Single substitutions in a minibinder against a Planctomycetota four-helix bundle protein

The target was a four-helix bundle protein from a Planctomycetota bacterium, and the sequence used may represent one domain of it.

Target sequence: MRFEELRVWQEARKLVRDVHVALKHLRNDAGLGDQMRRAAISVVSNIAEGNDRGTSREFRQFLIIARGSCGELRAQLYVASDLGYLDEGRFTELTTQASVLSKMLSAFIASLTKQ

The site was mostly helical. It comprised the target's N-terminal residues, Phe59, and one face of the C-terminal helix from Thr92 to Ser111. The binder was a 73-residue minibinder that initially had no reliably predicted position on the target.

Starting design: MPETRAEKKVRNDALLKKNLAKFAAVAAKLKKAGPGQPKYRRKLLRIRDKTETAIARLKVSNDLLKMEEEAAQ

Backbone model:
């Protein structure tokens, strides 16, 4: 299966785009913004690489890394909101996306563990 | 009698539609609930979390069905 066909990958891709849009006007803290973009891209990249490795064991390993990056992004969204970089609407949208994606990664990992 | 992949997909999509609607309704109720309603807010947050989990599991179930379908060919 191509990773582009997986909803978990498509959701991660959408999260990268939405994080970028939310942060593209941010001028004063390139450090946090860069970290958030890297964490979001790490989710997308690890899902794709895990799928393309071709075994359930390797896919599971990369999904665990992706889930870690998704958790990192979730934490950074709270920090960005606290510092006034995200309005409440953007914060709610992005944290919901990250929360659902983290739960998808957990469900996928659990399904691969049964093998 | 085991459910077919096609039947499971139809069921998953119907449940996704239902849970997405429930999530939107709970989110609207949370937006209206004030800080003076802590028990009501906690109830709504619990429902939201369960609904998010259900949505996530249904989306992953659809991915697994697609992977199984391709492997069967």
């Amino acid at each position: 299966m191509r990773f582009e066909e997986l909803r978990v990958w498509q959701e991660a891709r959408k999260l990268v785009r939405d994080v970028h849009v939310a942060l593209k006007h941010l001028r004063n803290d390139a450090g946090l913004g860069d970290q958030m973009r890297r964490a979001a891209i790490s989710v997308v990249s690890n899902i794709a690489e895990g799928n393309d490795r071709g075994t359930s064991r390797e896919f599971r390993q990369f999904l665990i890394i992706a889930r870690g990056s998704c958790g990192e992004l979730r934490a950074q969204l709270y920090v960005a909101s606290d510092l006034g970089y995200l309005d409440e609407g953007r914060f709610t949208e992005l944290t919901t996306q990250a929360s659902v994606l983290s739960k998808m990664l957990s469900a996928f990992i659990a399904s691969l563990t049964k093998q | 009698m085991p459910e077919t992949r096609a039947e499971k997909k139809v069921r998953n999509d119907a449940l996704l539609k239902k849970n997405l609607a429930k999530f939107a309704a709970v989110a609207a109720k949370l937006k209206k609930a004030g800080p003076g309603q802590p028990k009501y807010r906690r109830k709504l947050l619990r429902i939201r979390d369960k609904t998010e989990t259900a949505i996530a599991r249904l989306k992953v179930s659809n991915d697994l069905l697609k992977m199984e379908e391709e492997a069967a060919q």

All structures and effects described here came from calculation, and none was measured in the laboratory. Each mutant carried one binder substitution and was compared with the current lead, the best design up to that point.

1. Asp49→Trp, in the binder's second helix, decreased predicted affinity relative to the starting design. The substitution replaced a short acidic side chain with a large aromatic one. Neither design could be placed on the target with confidence, so the loss could not be traced to a contact. The starting design was kept.

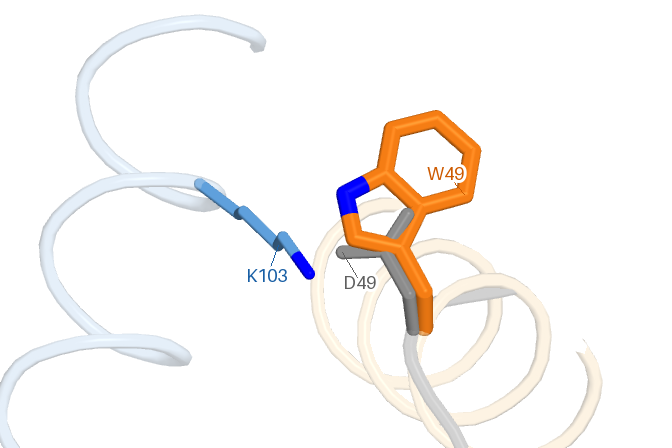
Asp49→Trp beside target Lys103, with the old side chain in gray, the new one in orange and target residues in blue. These views use one predicted model apiece and draw its polar contacts as dashes; the text follows the consensus of the predictions, so the two can differ.

2. With Ala56→Leu, also in the second helix, computed binding went down. Leucine offers more hydrophobic surface than alanine but needs more room. The mutant's placement was as uncertain as that of the starting design, leaving no contacts to explain the result, and the substitution was dropped.

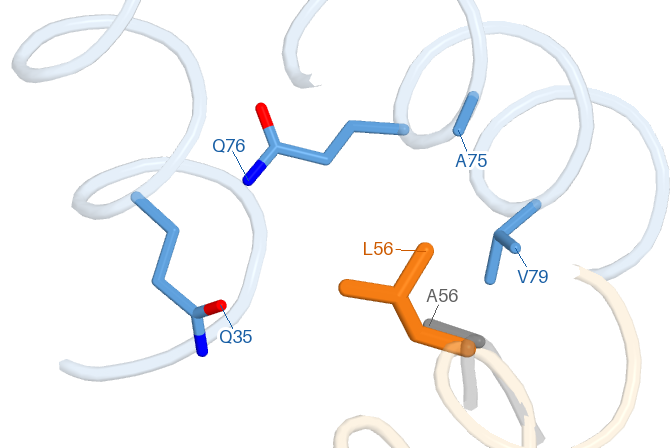
Ala56→Leu with target Gln35, Ala75, Gln76 and Val79, the old binder superimposed on the new pose.

3. Glu70→Ala, near the end of the second helix, produced a large increase in predicted affinity. The binder now adopted a well-defined pose in which Ala70 rested against target Met1. A small nonpolar side chain plausibly suited that methionine better than a carboxylate did. Removing the charge may also have eased the approach to the nearby target Glu5, although there was no reliable earlier pose against which to check this. The mutant became the current lead.

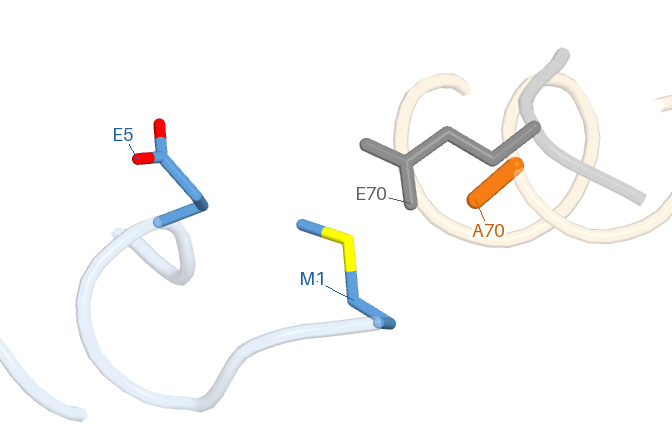
Glu70→Ala with target Met1 and Glu5.

4. Computed binding fell sharply with Asp49→Tyr. In the current lead, binder Asp49 formed a salt bridge with target Lys103, whereas the mutant had no dependable pose. Tyrosine cannot supply the negative charge that pairs with a lysine, and its ring may have been hard to accommodate. Aspartate was retained.

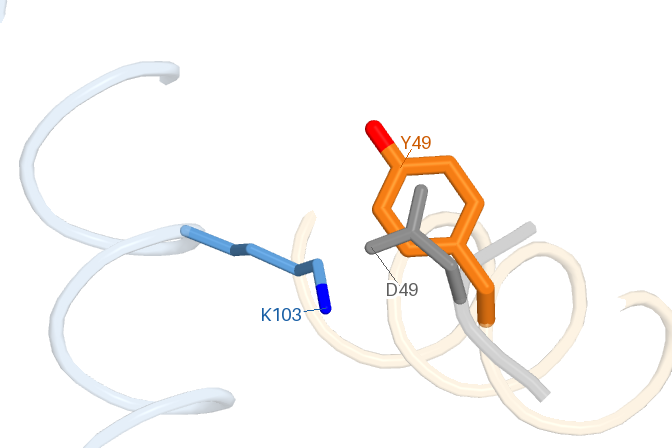
Asp49→Tyr with target Lys103.

5. Pro35→Leu, in a binder loop, left predicted affinity essentially unchanged. Neither proline nor leucine made a persistent contact with the target, so the added hydrophobic side chain apparently had nothing to bury itself against. The substitution was not carried forward.

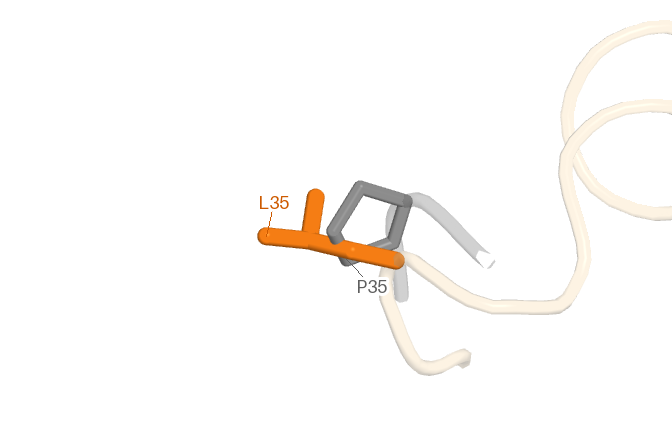
Pro35→Leu, with no target residue near enough to be drawn.

6. Glu52→Ala, in the second helix, greatly decreased predicted affinity. Binder Glu52 had hydrogen-bonded to target Ser99, lain against Val100 and Lys103, and formed a salt bridge with Lys103. Glutamate suited this mixed surface, offering methylene groups for packing and a carboxylate for the polar partners. Alanine lacked both the reach and the charge, which probably explained why the mutant no longer settled into a clear pose. It was discarded.

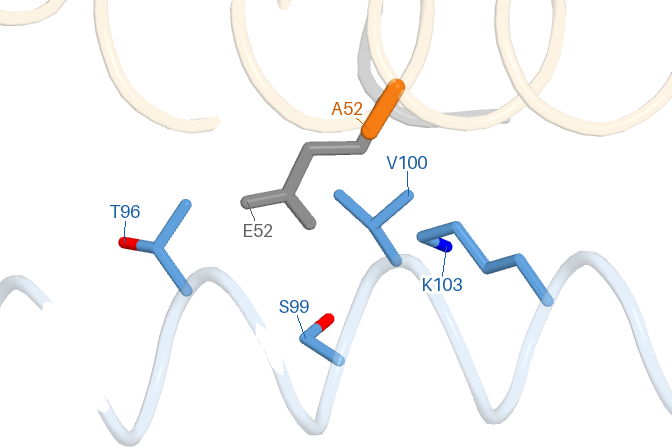
Glu52→Ala with target Thr96, Ser99, Val100 and Lys103.

7. For Leu64→Trp, further along the same helix, computed binding went down steeply. Binder Leu64 had fitted against target Phe108 and Ser111, but with tryptophan the binder could not be positioned reliably. The rigid indole was probably too large for the space, even though an aromatic ring can in principle pack well with phenylalanine. Leucine remained in the current lead.

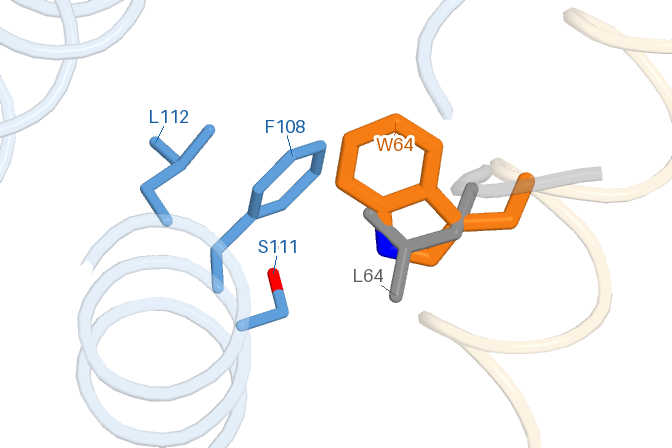
Leu64→Trp with target Phe108, Ser111 and Leu112.

8. Asp63→Glu, in the second helix, caused a large decrease in predicted affinity. Binder Asp63 had nestled against target Leu6, Arg7 and Phe108 while hydrogen-bonding to the backbone of Arg7 and Val8. Glutamate kept the packing and the bond to Arg7 but lost the bond to Val8. Binder Lys59 also lost its packing with target Arg7, as did binder Met67 with target Phe59. Backbone groups have little freedom to adjust, so the extra methylene probably misplaced the carboxylate and disturbed the neighboring contacts. The mutant was set aside.

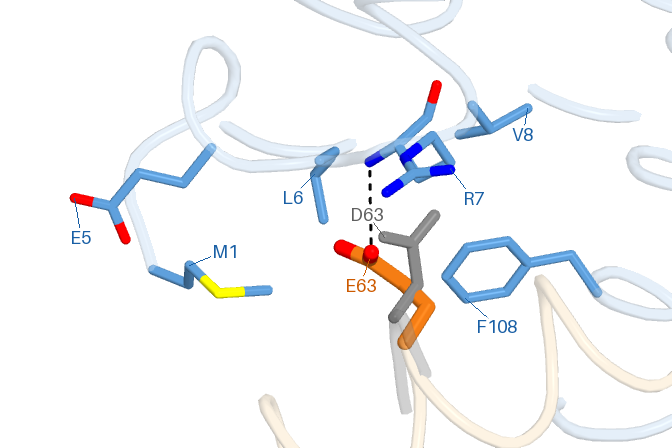
Asp63→Glu with target Met1, Glu5, Leu6, Arg7, Val8 and Phe108.

9. Computed binding dropped substantially with Thr53→Lys, in the second helix. Both the old and the new side chain lay against target Lys103, so the contacts alone did not account for the drop. One possibility was that the added positive charge was unfavorable beside that lysine, or competed with it for binder Asp49 and Glu52. Threonine was kept.

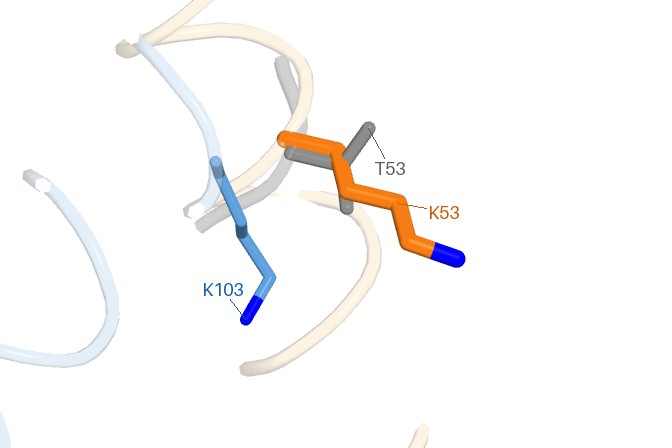
Thr53→Lys with target Lys103.

10. Asp49→Gly lowered predicted affinity by a wide margin. The binder's salt bridge to target Lys103 was no longer possible, and the pose became uncertain. Glycine also tends to destabilize helices. Since predicted affinity had now decreased with both bulky residues and the smallest one, loss of the carboxylate was a more likely common cause than size. The current lead was unchanged.

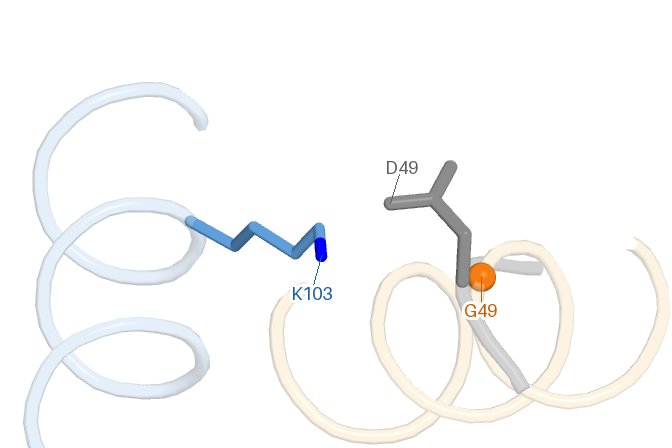
Asp49→Gly with target Lys103, the mutant superimposed on the earlier design's pose.

11. With Ile55→Val, in the second helix, predicted affinity decreased. Binder Ile55 had only grazed target Val100, and the shorter valine made no lasting target contact. Binder Thr53 also stopped packing against target Lys103, while the backbone of binder Asp49 gained a hydrogen bond to that lysine. These changes suggested a small shift of the helix in which the new bond did not make up for the lost packing. Isoleucine was retained.

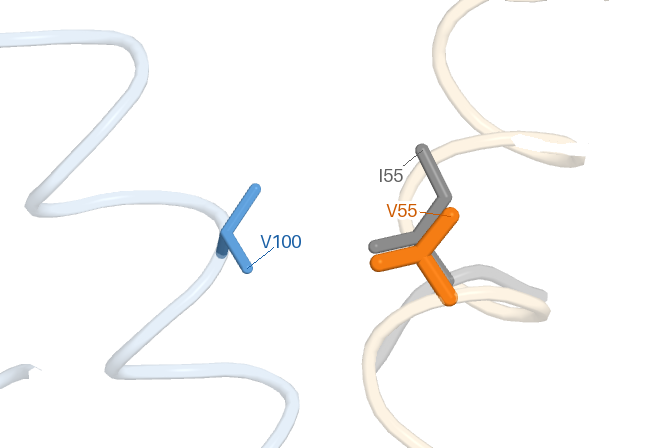
Ile55→Val with target Val100.

12. Asp63→Ser sent computed binding far down. The current lead had used binder Asp63 to engage the backbone of target Arg7 and Val8 and to pack with Leu6, Arg7 and Phe108, but the mutant lacked a credible pose. Serine can form hydrogen bonds, yet it is shorter and uncharged. Together with the glutamate mutant, this suggested that the position needed both the carboxylate and the exact length of aspartate. The substitution was rejected.

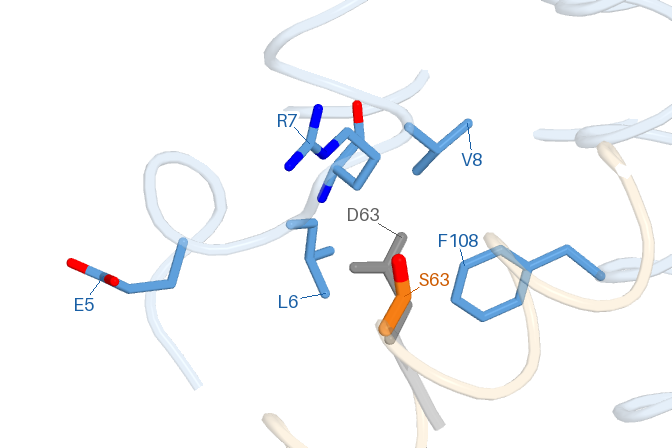
Asp63→Ser with target Glu5, Leu6, Arg7, Val8 and Phe108, the mutant superimposed on the earlier design's pose.

13. A large decrease in predicted affinity followed Glu52→Ile. Isoleucine preserved the packing against target Val100 and Lys103 but gave up the hydrogen bond to Ser99 and the salt bridge to Lys103. Binder Thr53 switched from packing against Lys103 to hydrogen-bonding with it, and binder Lys9 and Lys66 came close to the similarly charged target Arg7. Read alongside the alanine mutant, the result implied that nonpolar contact could not replace the polar interactions of Glu52. Glutamate stayed in place.

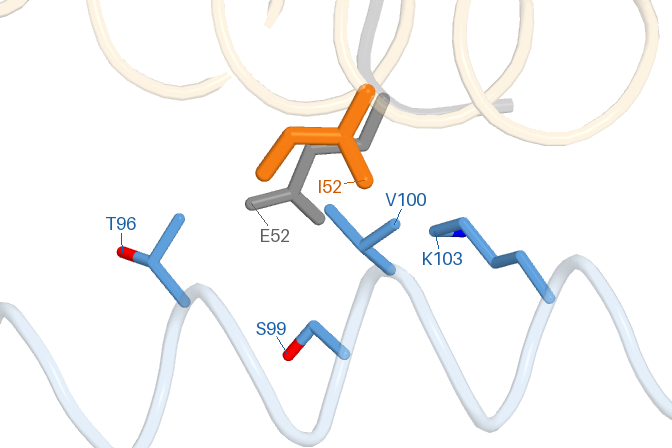
Glu52→Ile with target Thr96, Ser99, Val100 and Lys103.

14. With Arg48→Lys, in the second helix, computed binding went up. Binder Arg48 had made no consistent contact with the target, whereas lysine lightly touched target Thr96. The charge was conserved, so the slimmer side chain may simply have fitted the edge of the interface better, although so faint a contact was only a partial explanation. This mutant, which also carried Ala70, became the current lead.

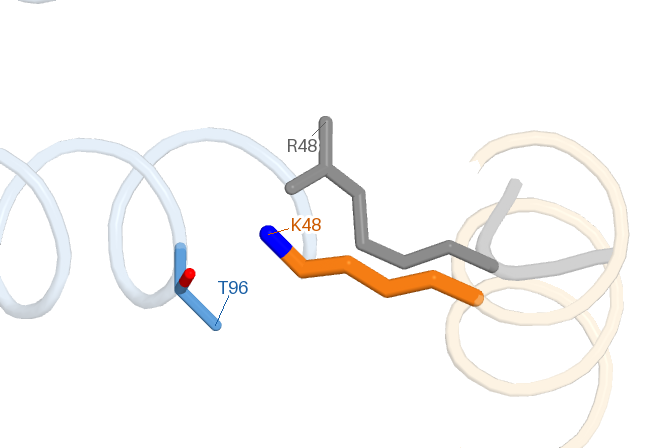
Arg48→Lys with target Thr96.

15. Lys59→Leu, in the second helix, strongly increased predicted affinity. Binder Lys59 had packed against target Arg7 and Met104 and formed a salt bridge with target Glu11, but its positive charge sat close to that of Arg7. Leucine kept the packing with Arg7 and Met104 and removed the charge. Relief of the repulsion, together with a better nonpolar match to methionine and the arginine's aliphatic stem, apparently outweighed the lost salt bridge. The backbone of binder Asp49 also gained a hydrogen bond to target Lys103, although that bond had not been enough to benefit Ile55→Val. The mutant became the current lead.

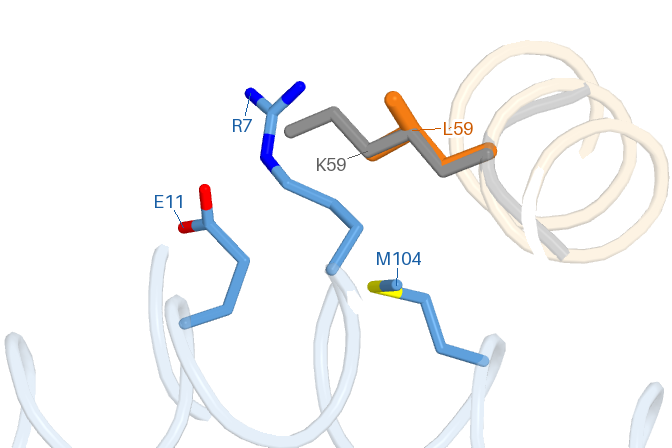
Lys59→Leu with target Arg7, Glu11 and Met104.

16. Computed binding stayed about level with Lys50→Gln, in the second helix. Neither side chain engaged the target in a sustained way, despite being next to binder Asp49 in sequence. The charge at this position therefore seemed to matter little, and lysine was kept.

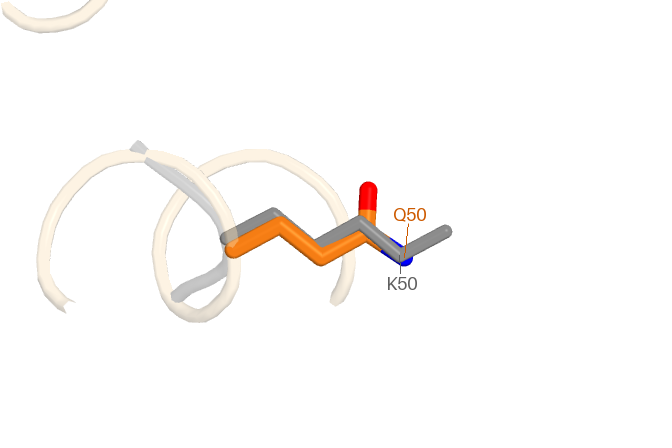
Lys50→Gln, with no target residue within drawing range.

The best design overall combined Glu70→Ala, Arg48→Lys and Lys59→Leu. Its predicted affinity was far higher than that of the starting design, and its interface was modelled with confidence.

Final design: MPETRAEKKVRNDALLKKNLAKFAAVAAKLKKAGPGQPKYRRKLLRIKDKTETAIARLLVSNDLLKMEEAAAQ

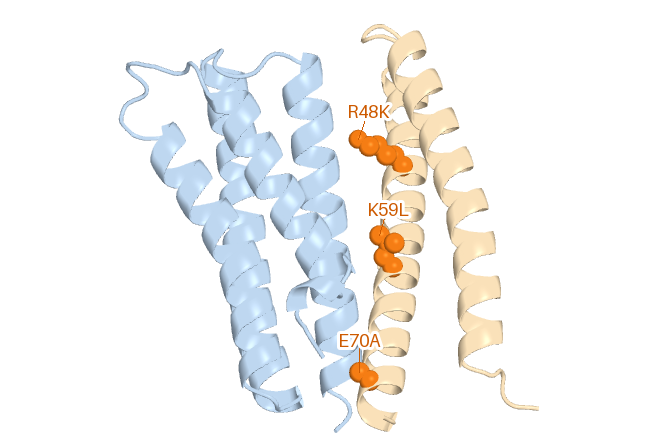
The whole final complex, with the target in pale blue, the binder in pale orange and the side chains that differ from the start as orange spheres.

The predictions favored a binder that laid its second helix along the site, with a nonpolar stretch flanked by precisely placed acidic residues. At one end, binder Asp49 and Glu52 paired with target Lys103, and Glu52 also hydrogen-bonded to Ser99. Uncharged binder Thr53 packed against Lys103, while binder Lys48 hydrogen-bonded to target Thr96 in the final model and binder Phe23, from the first helix, rested on the same threonine. Toward the other end, binder Asp63 had the length and charge to engage the backbone of target Arg7 and Val8.

The nonpolar contacts were favored to be small or aliphatic. Binder Ala56, Leu59 and Val60 covered target Met104, with Val60 also reaching Ala107 and Phe108. Binder Leu64 met target Phe108 and Ser111, and binder Met67 met target Leu6, Phe59 and Phe108. Binder Ala70 and Lys66 lay against target Met1, and Lys66 also bonded to the backbone of target Glu5. The roles of Phe23, Val60, Lys66 and Met67 rested on the model alone, as these residues were never substituted.

The predictions disfavored replacing the acids at binder positions 49, 52 and 63, even with glutamate at 63, and placing lysine beside target Lys103 or Arg7 at positions 53 or 59. They also disfavored tryptophan at 64, glutamate at 70, a shorter side chain at 55 and, less certainly, leucine at 56. The substitutions at positions 35 and 50, which made no steady contact with the target, offered no computed benefit.